# Minibinder mutations at the surface of a restriction endonuclease

The target is a restriction endonuclease from Actinomycetes, or possibly one domain of it.

Target sequence: MPQDTVPVSASAGQSPADIETMRAVVRIVLAEDSLPPGMGEVETLLAQMRGHMQLLIPDIEQAAERLPHDDVPRYCALACVGEARAKLSANASRAVDLEYAGKLARSLRALCDHYENLGGPAQ

Starting binder sequence: GAEEKLAQQRGVFDILIKSDPVSDEDIFIFLHNVFHTDFDDDPGLSKRQAEKFKEELKERGVEVTDEIWEKAAAN

Predicted starting complex, target first:
Amino acid sequence: MPQDTVPVSASAGQSPADIETMRAVVRIVLAEDSLPPGMGEVETLLAQMRGHMQLLIPDIEQAAERLPHDDVPRYCALACVGEARAKLSANASRAVDLEYAGKLARSLRALCDHYENLGGPAQ
Amino acid sequence: GAEEKLAQQRGVFDILIKSDPVSDEDIFIFLHNVFHTDFDDDPGLSKRQAEKFKEELKERGVEVTDEIWEKAAAN
Repeated sequence: MPQDTVPVSASAGQSPADIETMRAVVRIVLAEDSLPPGMGEVETLLAQMRGHMQLLIPDIEQAAERLPHDDVPRYCALACVGEARAKLSANASRAVDLEYAGKLARSLRALCDHYENLGGPAQ
Repeated sequence: GAEEKLAQQRGVFDILIKSDPVSDEDIFIFLHNVFHTDFDDDPGLSKRQAEKFKEELKERGVEVTDEIWEKAAAN
């Protein structure tokens, strides 16, 4: 059951993405408001970001699918999804480091932006 | 890489300019995407690309207002 203080119109089979939590992870990785994370934290942050991206990508694709083929927001969002998927594939074969974490964080930030631009959860 | 991202931007621009009229909302979304494309080895490239597309829009009679430009550039 949704919380009575959350202004979210949840529909069957869909949970709203927690964009604020995802952006908080991005800010930590990019060190926008703090010192960079330590090496022990990078692995955990990478796992969190992978999970967030894997959650957002289908939602973005579903929202984009409802848009016309000649729609600018659709194409921008799908381009971002394609790049994010490529980065996730590289993560499967790449050593954990802060440089890679930064690249993944910038993709996650862009996915969050597109999610919101497409209207977020069904409202 | 950078070349793939630039080609993707060009593809989206081609779709944008087919609109009649080109909507301010689509201009914003397109330019926001351009401004925030990650070019690892050339951090100024995203701004230069945005400026190039603004000029291409102007050449086609499509004005990017200062409000849209500033909003698209913001984080």

Nothing here rests on measurement; all structures and outcomes are predicted.

## Glycine in place of Asp26, glutamates in place of Asp38 and Asp40

How would you describe the impact of these three binder mutations? Strongly negative, most likely: predicted binding is far worse than for the starting design, which remains the reference.

In the reference, Asp26 rests against the target's Val72, while Asp38 and Asp40 form salt bridges with the target's Arg106 and Lys103. The mutated binder cannot be placed reliably, so its contacts are unknown. Glycine may loosen the binder's second helix, or the longer acids may fit poorly, but no single mutation can be blamed.

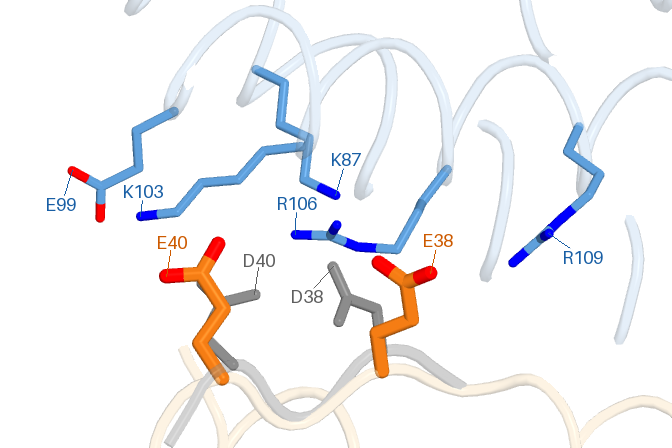
Glutamates in place of Asp38 and Asp40, laid onto the earlier pose near target Lys87, Glu99, Lys103, Arg106 and Arg109, with old side chains gray, new ones orange and target residues blue. Throughout, dashed lines are the polar contacts of just the one model drawn; the description keeps to bonds found in a majority of the models.

## Arginine in place of Glu25

Is arginine in place of Glu25 harmful or helpful? Very helpful, apparently: this design is predicted to bind far better and becomes the reference.

Glu25, in the binder's second helix, has no lasting contact with the target, whereas arginine hydrogen-bonds to the backbone of target Asn117. The gain could come from that bond or from removing a negative charge.

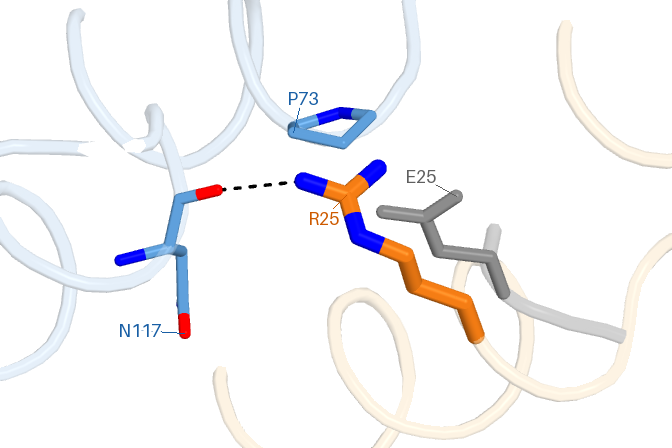
Arginine in place of Glu25, with target Pro73 and Asn117.

## Arginine in place of Asp38

With arginine in place of Asp38, how does the binder compare with the reference? It is predicted to bind far worse, and the mutation is dropped.

From a binder loop, Asp38 forms salt bridges with the target's Lys87 and Arg106. Arginine gives these up and lies against Arg106, where the like charges probably repel. Binder Asn33 also loses contact with target His114.

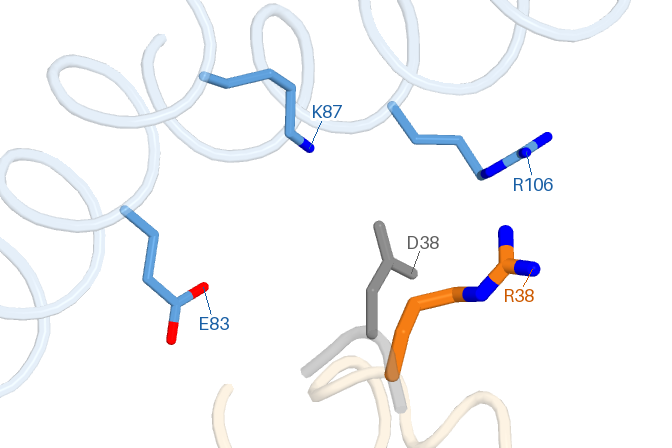
Arginine in place of Asp38, with target Glu83, Lys87 and Arg106.

## Proline in place of Arg25

Would a design with proline in place of Arg25 be preferred over the reference? No; neither is predicted to bind better, so arginine stays.

Proline loses the hydrogen bond to target Asn117 and finds no stable partner, while target His114 trades contact with binder Asn33 for Ile29. The bond thus seems dispensable, which suggests that arginine's earlier advantage owes much to removing glutamate.

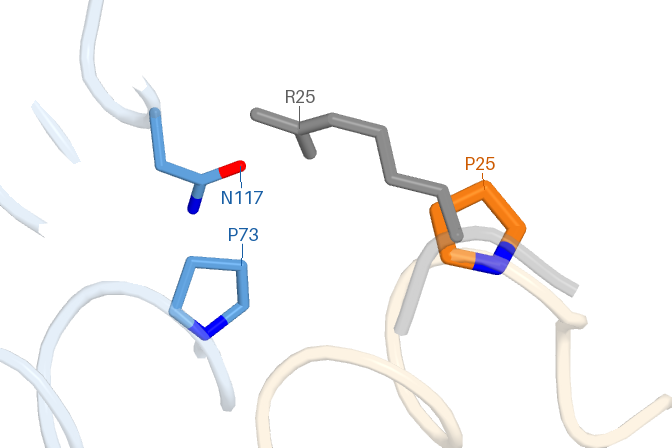
Proline in place of Arg25, with target Pro73 and Asn117.

## Glycine in place of Asp38

Does the binder gain or lose affinity with glycine in place of Asp38? Neither; predicted affinity is roughly conserved, and the reference stands.

The salt bridges from position 38 disappear, as does Asn33's contact with target His114, but the glycine backbone hydrogen-bonds to target Glu83. Binder Asp40 now pairs with target Lys87, despite nearing the like-charged Glu83, and binder Asp41 pairs with target Lys103. The loop's other acids seem able to cover for Asp38.

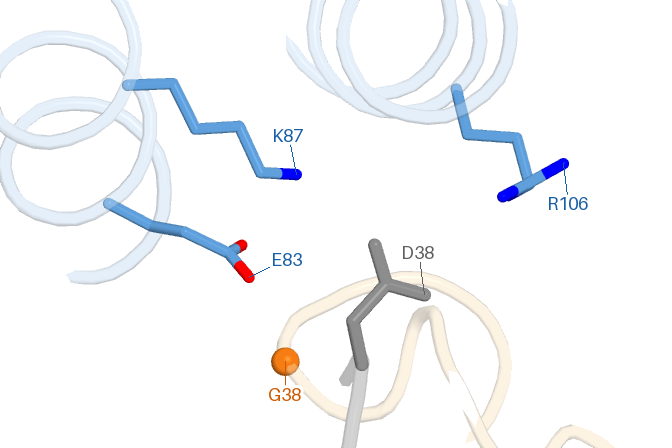
Glycine in place of Asp38, with target Glu83, Lys87 and Arg106.

## Tyrosine in place of Asp26

What does tyrosine in place of Asp26 do to binding? Harm. The predicted loss is large, so aspartate stays.

Asp26, in the binder's second helix, touches the target's Val72. Tyrosine keeps that contact, extends to target Pro73 and hydrogen-bonds to target Asp71. These additions do not explain the loss, and they show that a richer set of contacts need not make a better design.

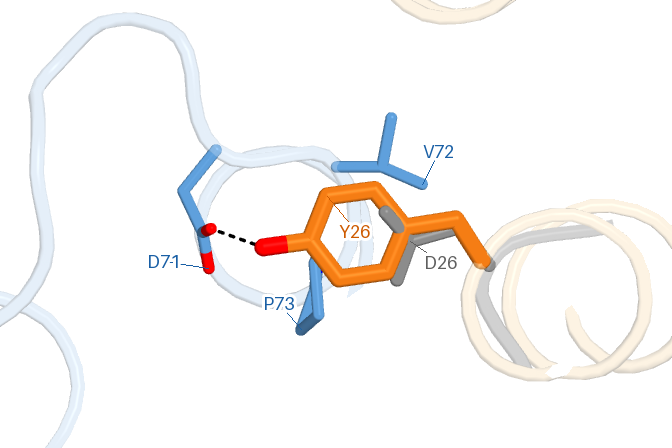
Tyrosine in place of Asp26, with target Asp71, Val72 and Pro73.

## Tyrosine in place of Ile15, isoleucine in place of Arg25, methionine in place of Asn33

What impact would you expect these mutations to have together? A very negative one, most likely: modelled binding is far worse, and none is kept.

Tyr15, in the binder's first helix, meets the target's Asp70 and Tyr75, as isoleucine does. Ile25 loses the bond to target Asn117, and Met33 keeps contact with target Cys76 but not His114. The proline design tolerates similar losses, so the bulk of the new side chains may matter, though their effects cannot be separated.

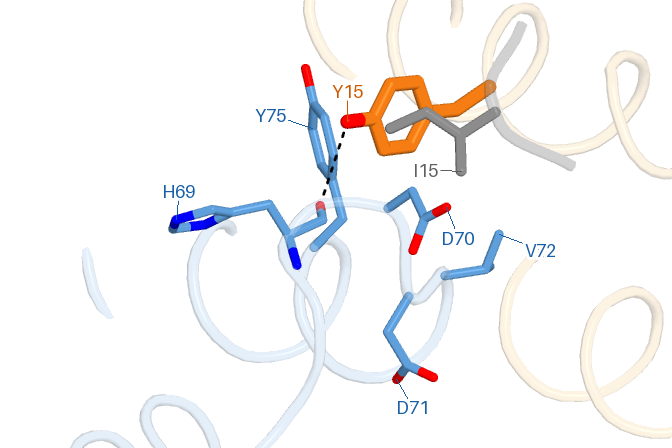
Tyrosine in place of Ile15, with target Asp70, Val72 and Tyr75.

## Isoleucine in place of Val12

Does isoleucine in place of Val12 hurt or help? It helps, apparently: predicted binding improves, and this design becomes the reference.

Val12, in the binder's first helix, lies against the target's Val72 and Tyr75; isoleucine meets Tyr75 and Cys76. Its extra carbon probably fills this nonpolar patch better. Elsewhere, binder Asn33 leaves target His114 and hydrogen-bonds to the Cys76 backbone, while binder Asp38 gains a backbone hydrogen bond to target Glu83 and settles against target Lys87.

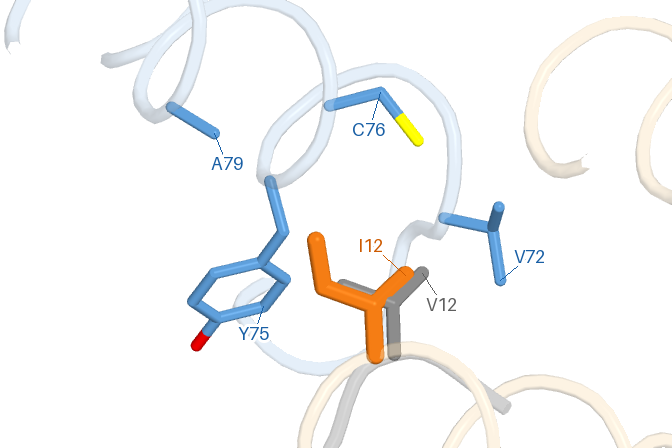
Isoleucine in place of Val12, with target Val72, Tyr75, Cys76 and Ala79.

## Threonine in place of Gln8, glutamine in place of His32, tyrosine in place of Asp38

Following these mutations, how does the binder compare with the reference? It is predicted to bind better, and all three pass into the new reference.

Thr8 only grazes target Ala79, against which Gln8 rests. Gln32 stays beside target Asp113 but hydrogen-bonds to target Asn117, whereas histidine bonds to Asp113 itself. Tyr38 lies against target Lys103, giving up aspartate's contacts with target Lys87 and the like-charged Glu83.

Binder His36 also gains contact with the target's Ala110 and Asp113, hydrogen-bonding to the latter. Together these changes seem to outweigh losing Lys5's salt bridge to target Glu83 and Asn33's bond to target Cys76, but no mutation earns the credit alone.

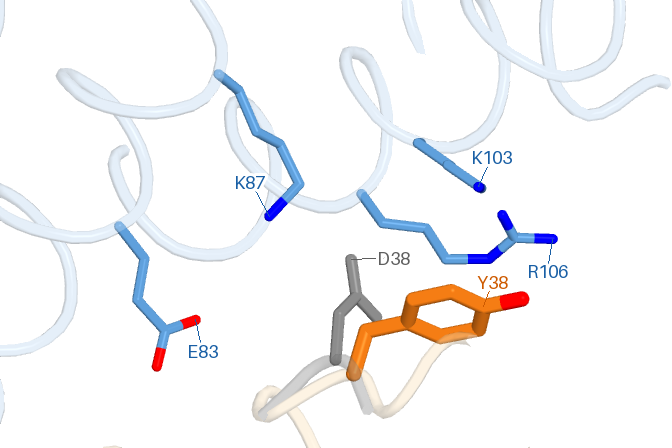
Tyrosine in place of Asp38, with target Glu83, Lys87, Lys103 and Arg106.

## Histidine in place of Ile15, glutamine in place of Arg25, tyrosine in place of Asn75

Would this combination be preferred for engaging the target? No, the reference is predicted to bind far better and is retained.

His15 keeps the contacts with target Asp70 and Tyr75 and adds a hydrogen bond to the Asp70 backbone. Gln25 loses the bond to target Asn117. At the binder's end, Tyr75 leans on target Arg109, replacing a backbone hydrogen bond. A polar ring may suit position 15 less than isoleucine does, but this design does not isolate that effect.

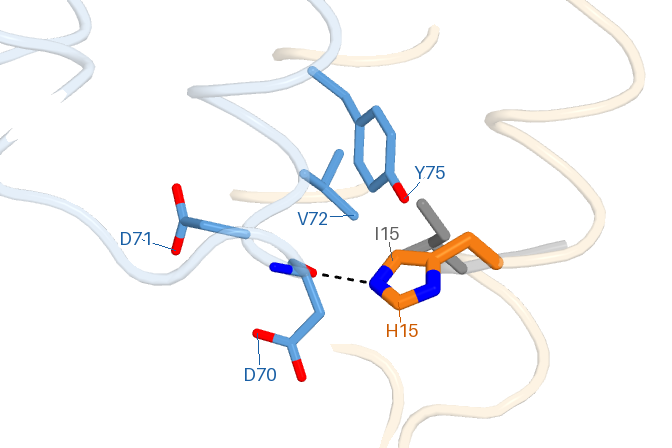
Histidine in place of Ile15, with target Asp70, Asp71, Val72 and Tyr75.

## Phenylalanine in place of Asn33

Is affinity gained or lost with phenylalanine in place of Asn33? Neither; computed affinity is about the same, and asparagine stays.

Asn33, in the binder's second helix, touches target Cys76, and the ring extends this to Ala79 and His114. Binder Asp26, Tyr38 and Asn75 gain contacts too, but Lys5 leaves target Glu83 and His36 loses a hydrogen bond to target His114. The gains and losses may cancel.

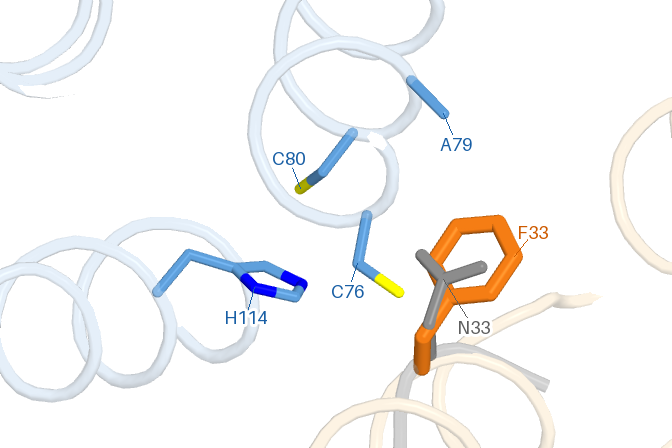
Phenylalanine in place of Asn33, with target Cys76, Ala79, Cys80 and His114.

## Leucine in place of Gln32

What is the effect of leucine in place of Gln32? Negative. Predicted binding is worse, so glutamine stays.

Leucine still rests on target Asp113, but its side chain cannot make glutamine's hydrogen bond to target Asn117. Binder His36 also loses its bond to target His114. Since the previous design tolerates that second loss, the missing polar group at position 32 is the likelier cause.

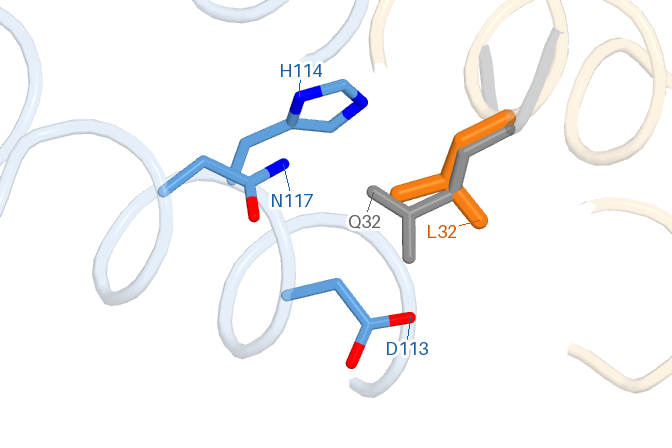
Leucine in place of Gln32, with target Asp113, His114 and Asn117.

## Phenylalanine in place of Leu16

How would you describe the impact of phenylalanine in place of Leu16? Sharply negative, according to the prediction, and leucine is retained.

Both side chains reach from the binder's first helix to target Val72, and the bond from binder His36 to target His114 is again lost. These contacts hardly explain so large a drop; perhaps the rigid ring is too bulky for leucine's space.

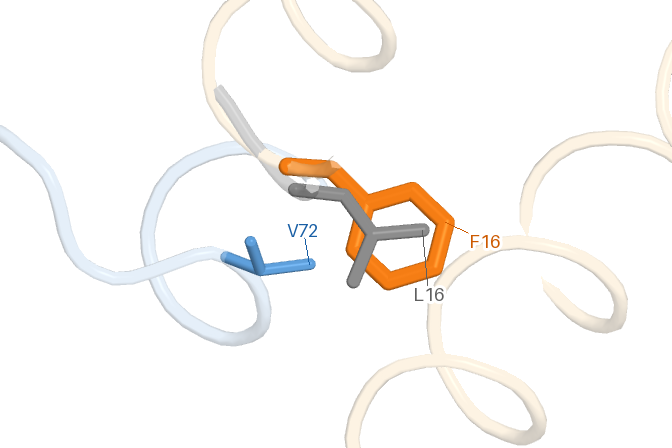
Phenylalanine in place of Leu16, with target Val72.

## Lysines in place of Ile12 and Leu16, proline in place of Ile15

Is this set of mutations harmful or helpful? Very harmful, apparently: predicted binding is far worse, and the reference is unchanged.

The original side chains together cover the target's Asp70, Val72, Tyr75 and Cys76. None of their replacements holds a contact, and the binder sits differently on the target. Lysines probably suit this largely nonpolar patch poorly, and proline may disrupt the first helix, though their shares of the loss are unknown.

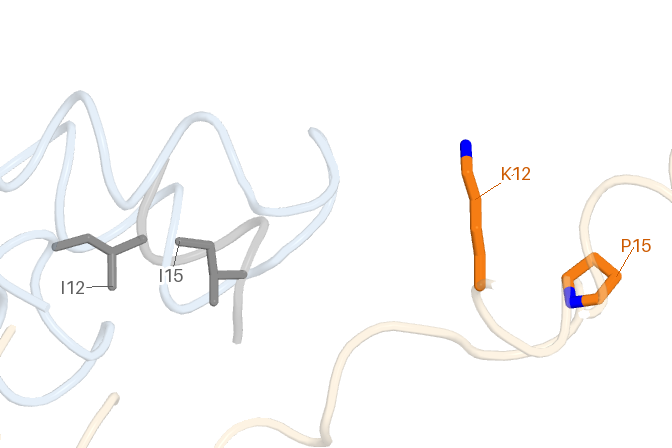
Proline in place of Ile15 and lysine in place of Ile12, with the old binder laid onto the new pose and no target residues drawn.

## Valine in place of Ile29

With valine in place of Ile29, how does the binder measure up to the reference? It is expected to bind comparably, and isoleucine stays.

From the binder's second helix, either residue touches the target's Pro73, Cys76 and Asn117. The smaller branched side chain seems sufficient here, unlike at position 12, where the same difference of one carbon matters.

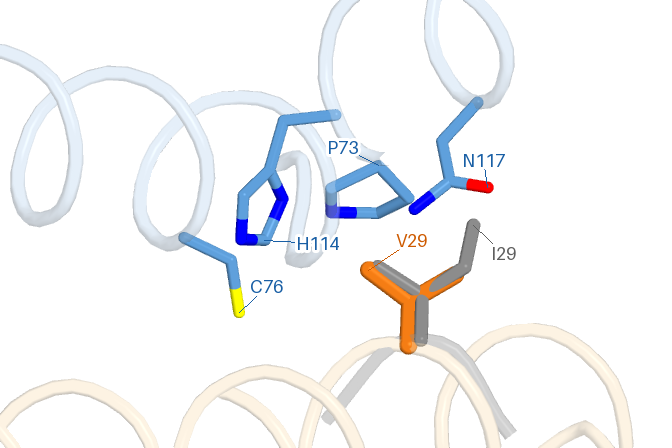
Valine in place of Ile29, with target Pro73, Cys76, His114 and Asn117.

## Isoleucine in place of Phe30, glutamate in place of Asp40, tyrosine in place of Asn75

Would you prefer this design to the reference? No, the reference binds better in the prediction, so these mutations are set aside.

Ile30, like phenylalanine, only brushes target Val72 and Cys76, and Glu40 preserves the salt bridge to target Lys103. Tyr75 again exchanges a backbone hydrogen bond for packing against target Arg109, while binder His36 gains packing against target His114. The lost bond or altered packing within the binder might be responsible; the contacts do not settle it.

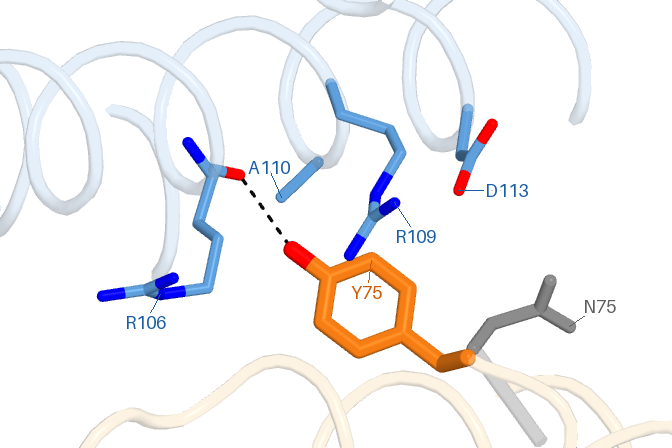
Tyrosine in place of Asn75, with target Arg106, Arg109, Ala110 and Asp113.

## Arginine in place of Lys5

Does arginine in place of Lys5 raise or lower affinity? Neither; predicted affinity is essentially conserved, and lysine stays.

Both residues reach from the binder's first helix to target Glu83, and arginine adds a salt bridge. Such a pair may bring little net benefit because both charges also interact well with water.

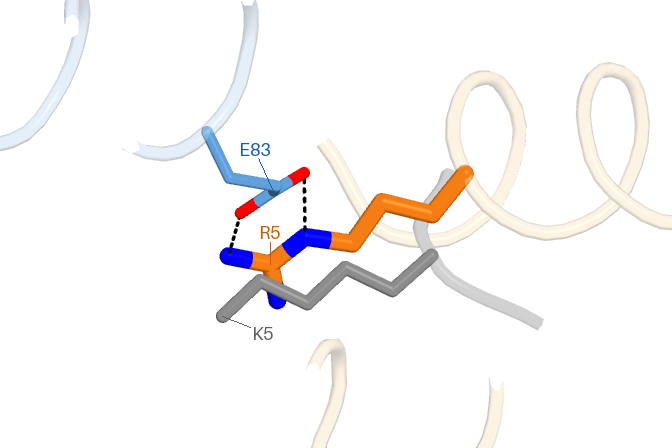
Arginine in place of Lys5, with target Glu83.

## What this target wants from a binder

The best design overall carries threonine in place of Gln8, isoleucine in place of Val12, arginine in place of Glu25, glutamine in place of His32 and tyrosine in place of Asp38. It is predicted to bind far better than the start, with a confidently modelled interface.

Final binder sequence: GAEEKLATQRGIFDILIKSDPVSDRDIFIFLQNVFHTYFDDDPGLSKRQAEKFKEELKERGVEVTDEIWEKAAAN

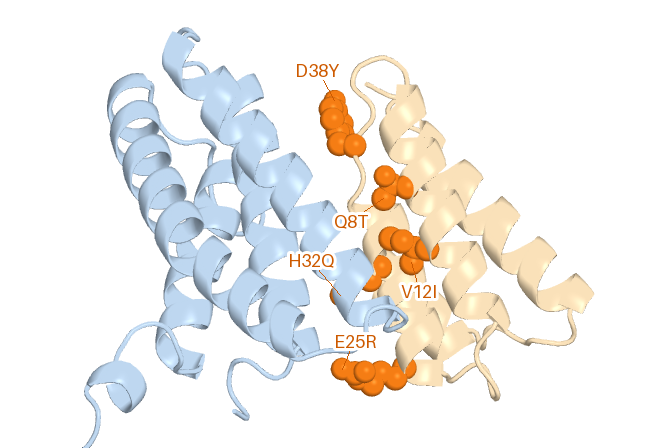
The whole final complex, with the target pale blue, the binder pale orange and side chains that differ from the start as orange spheres.

The predictions favor branched, nonpolar side chains at binder positions 12, 15, 16 and 29, covering the target's Val72, Pro73, Tyr75 and Cys76. Isoleucine is preferred to valine at 12, while either serves at 29. Beside this patch, they favor hydrogen-bonding residues, with binder Gln32 and His36 facing the target's Asp113, His114 and Asn117. Binder Asp40 pairs with target Lys103, and the backbone of binder Asn75 bonds to target Arg109.

Other binder positions allow more choice: lysine or arginine at 5, arginine or proline at 25, and asparagine or phenylalanine at 33. Position 38 accepts aspartate or glycine, and tyrosine alongside the mutations at 8 and 32.

The predictions argue against phenylalanine at 16, glutamate at 25, tyrosine at 26, leucine at 32 and arginine at 38. Designs with combined mutations also suggest, less firmly, avoiding aromatic rings at 15 and lysine or proline on the first helix's nonpolar face.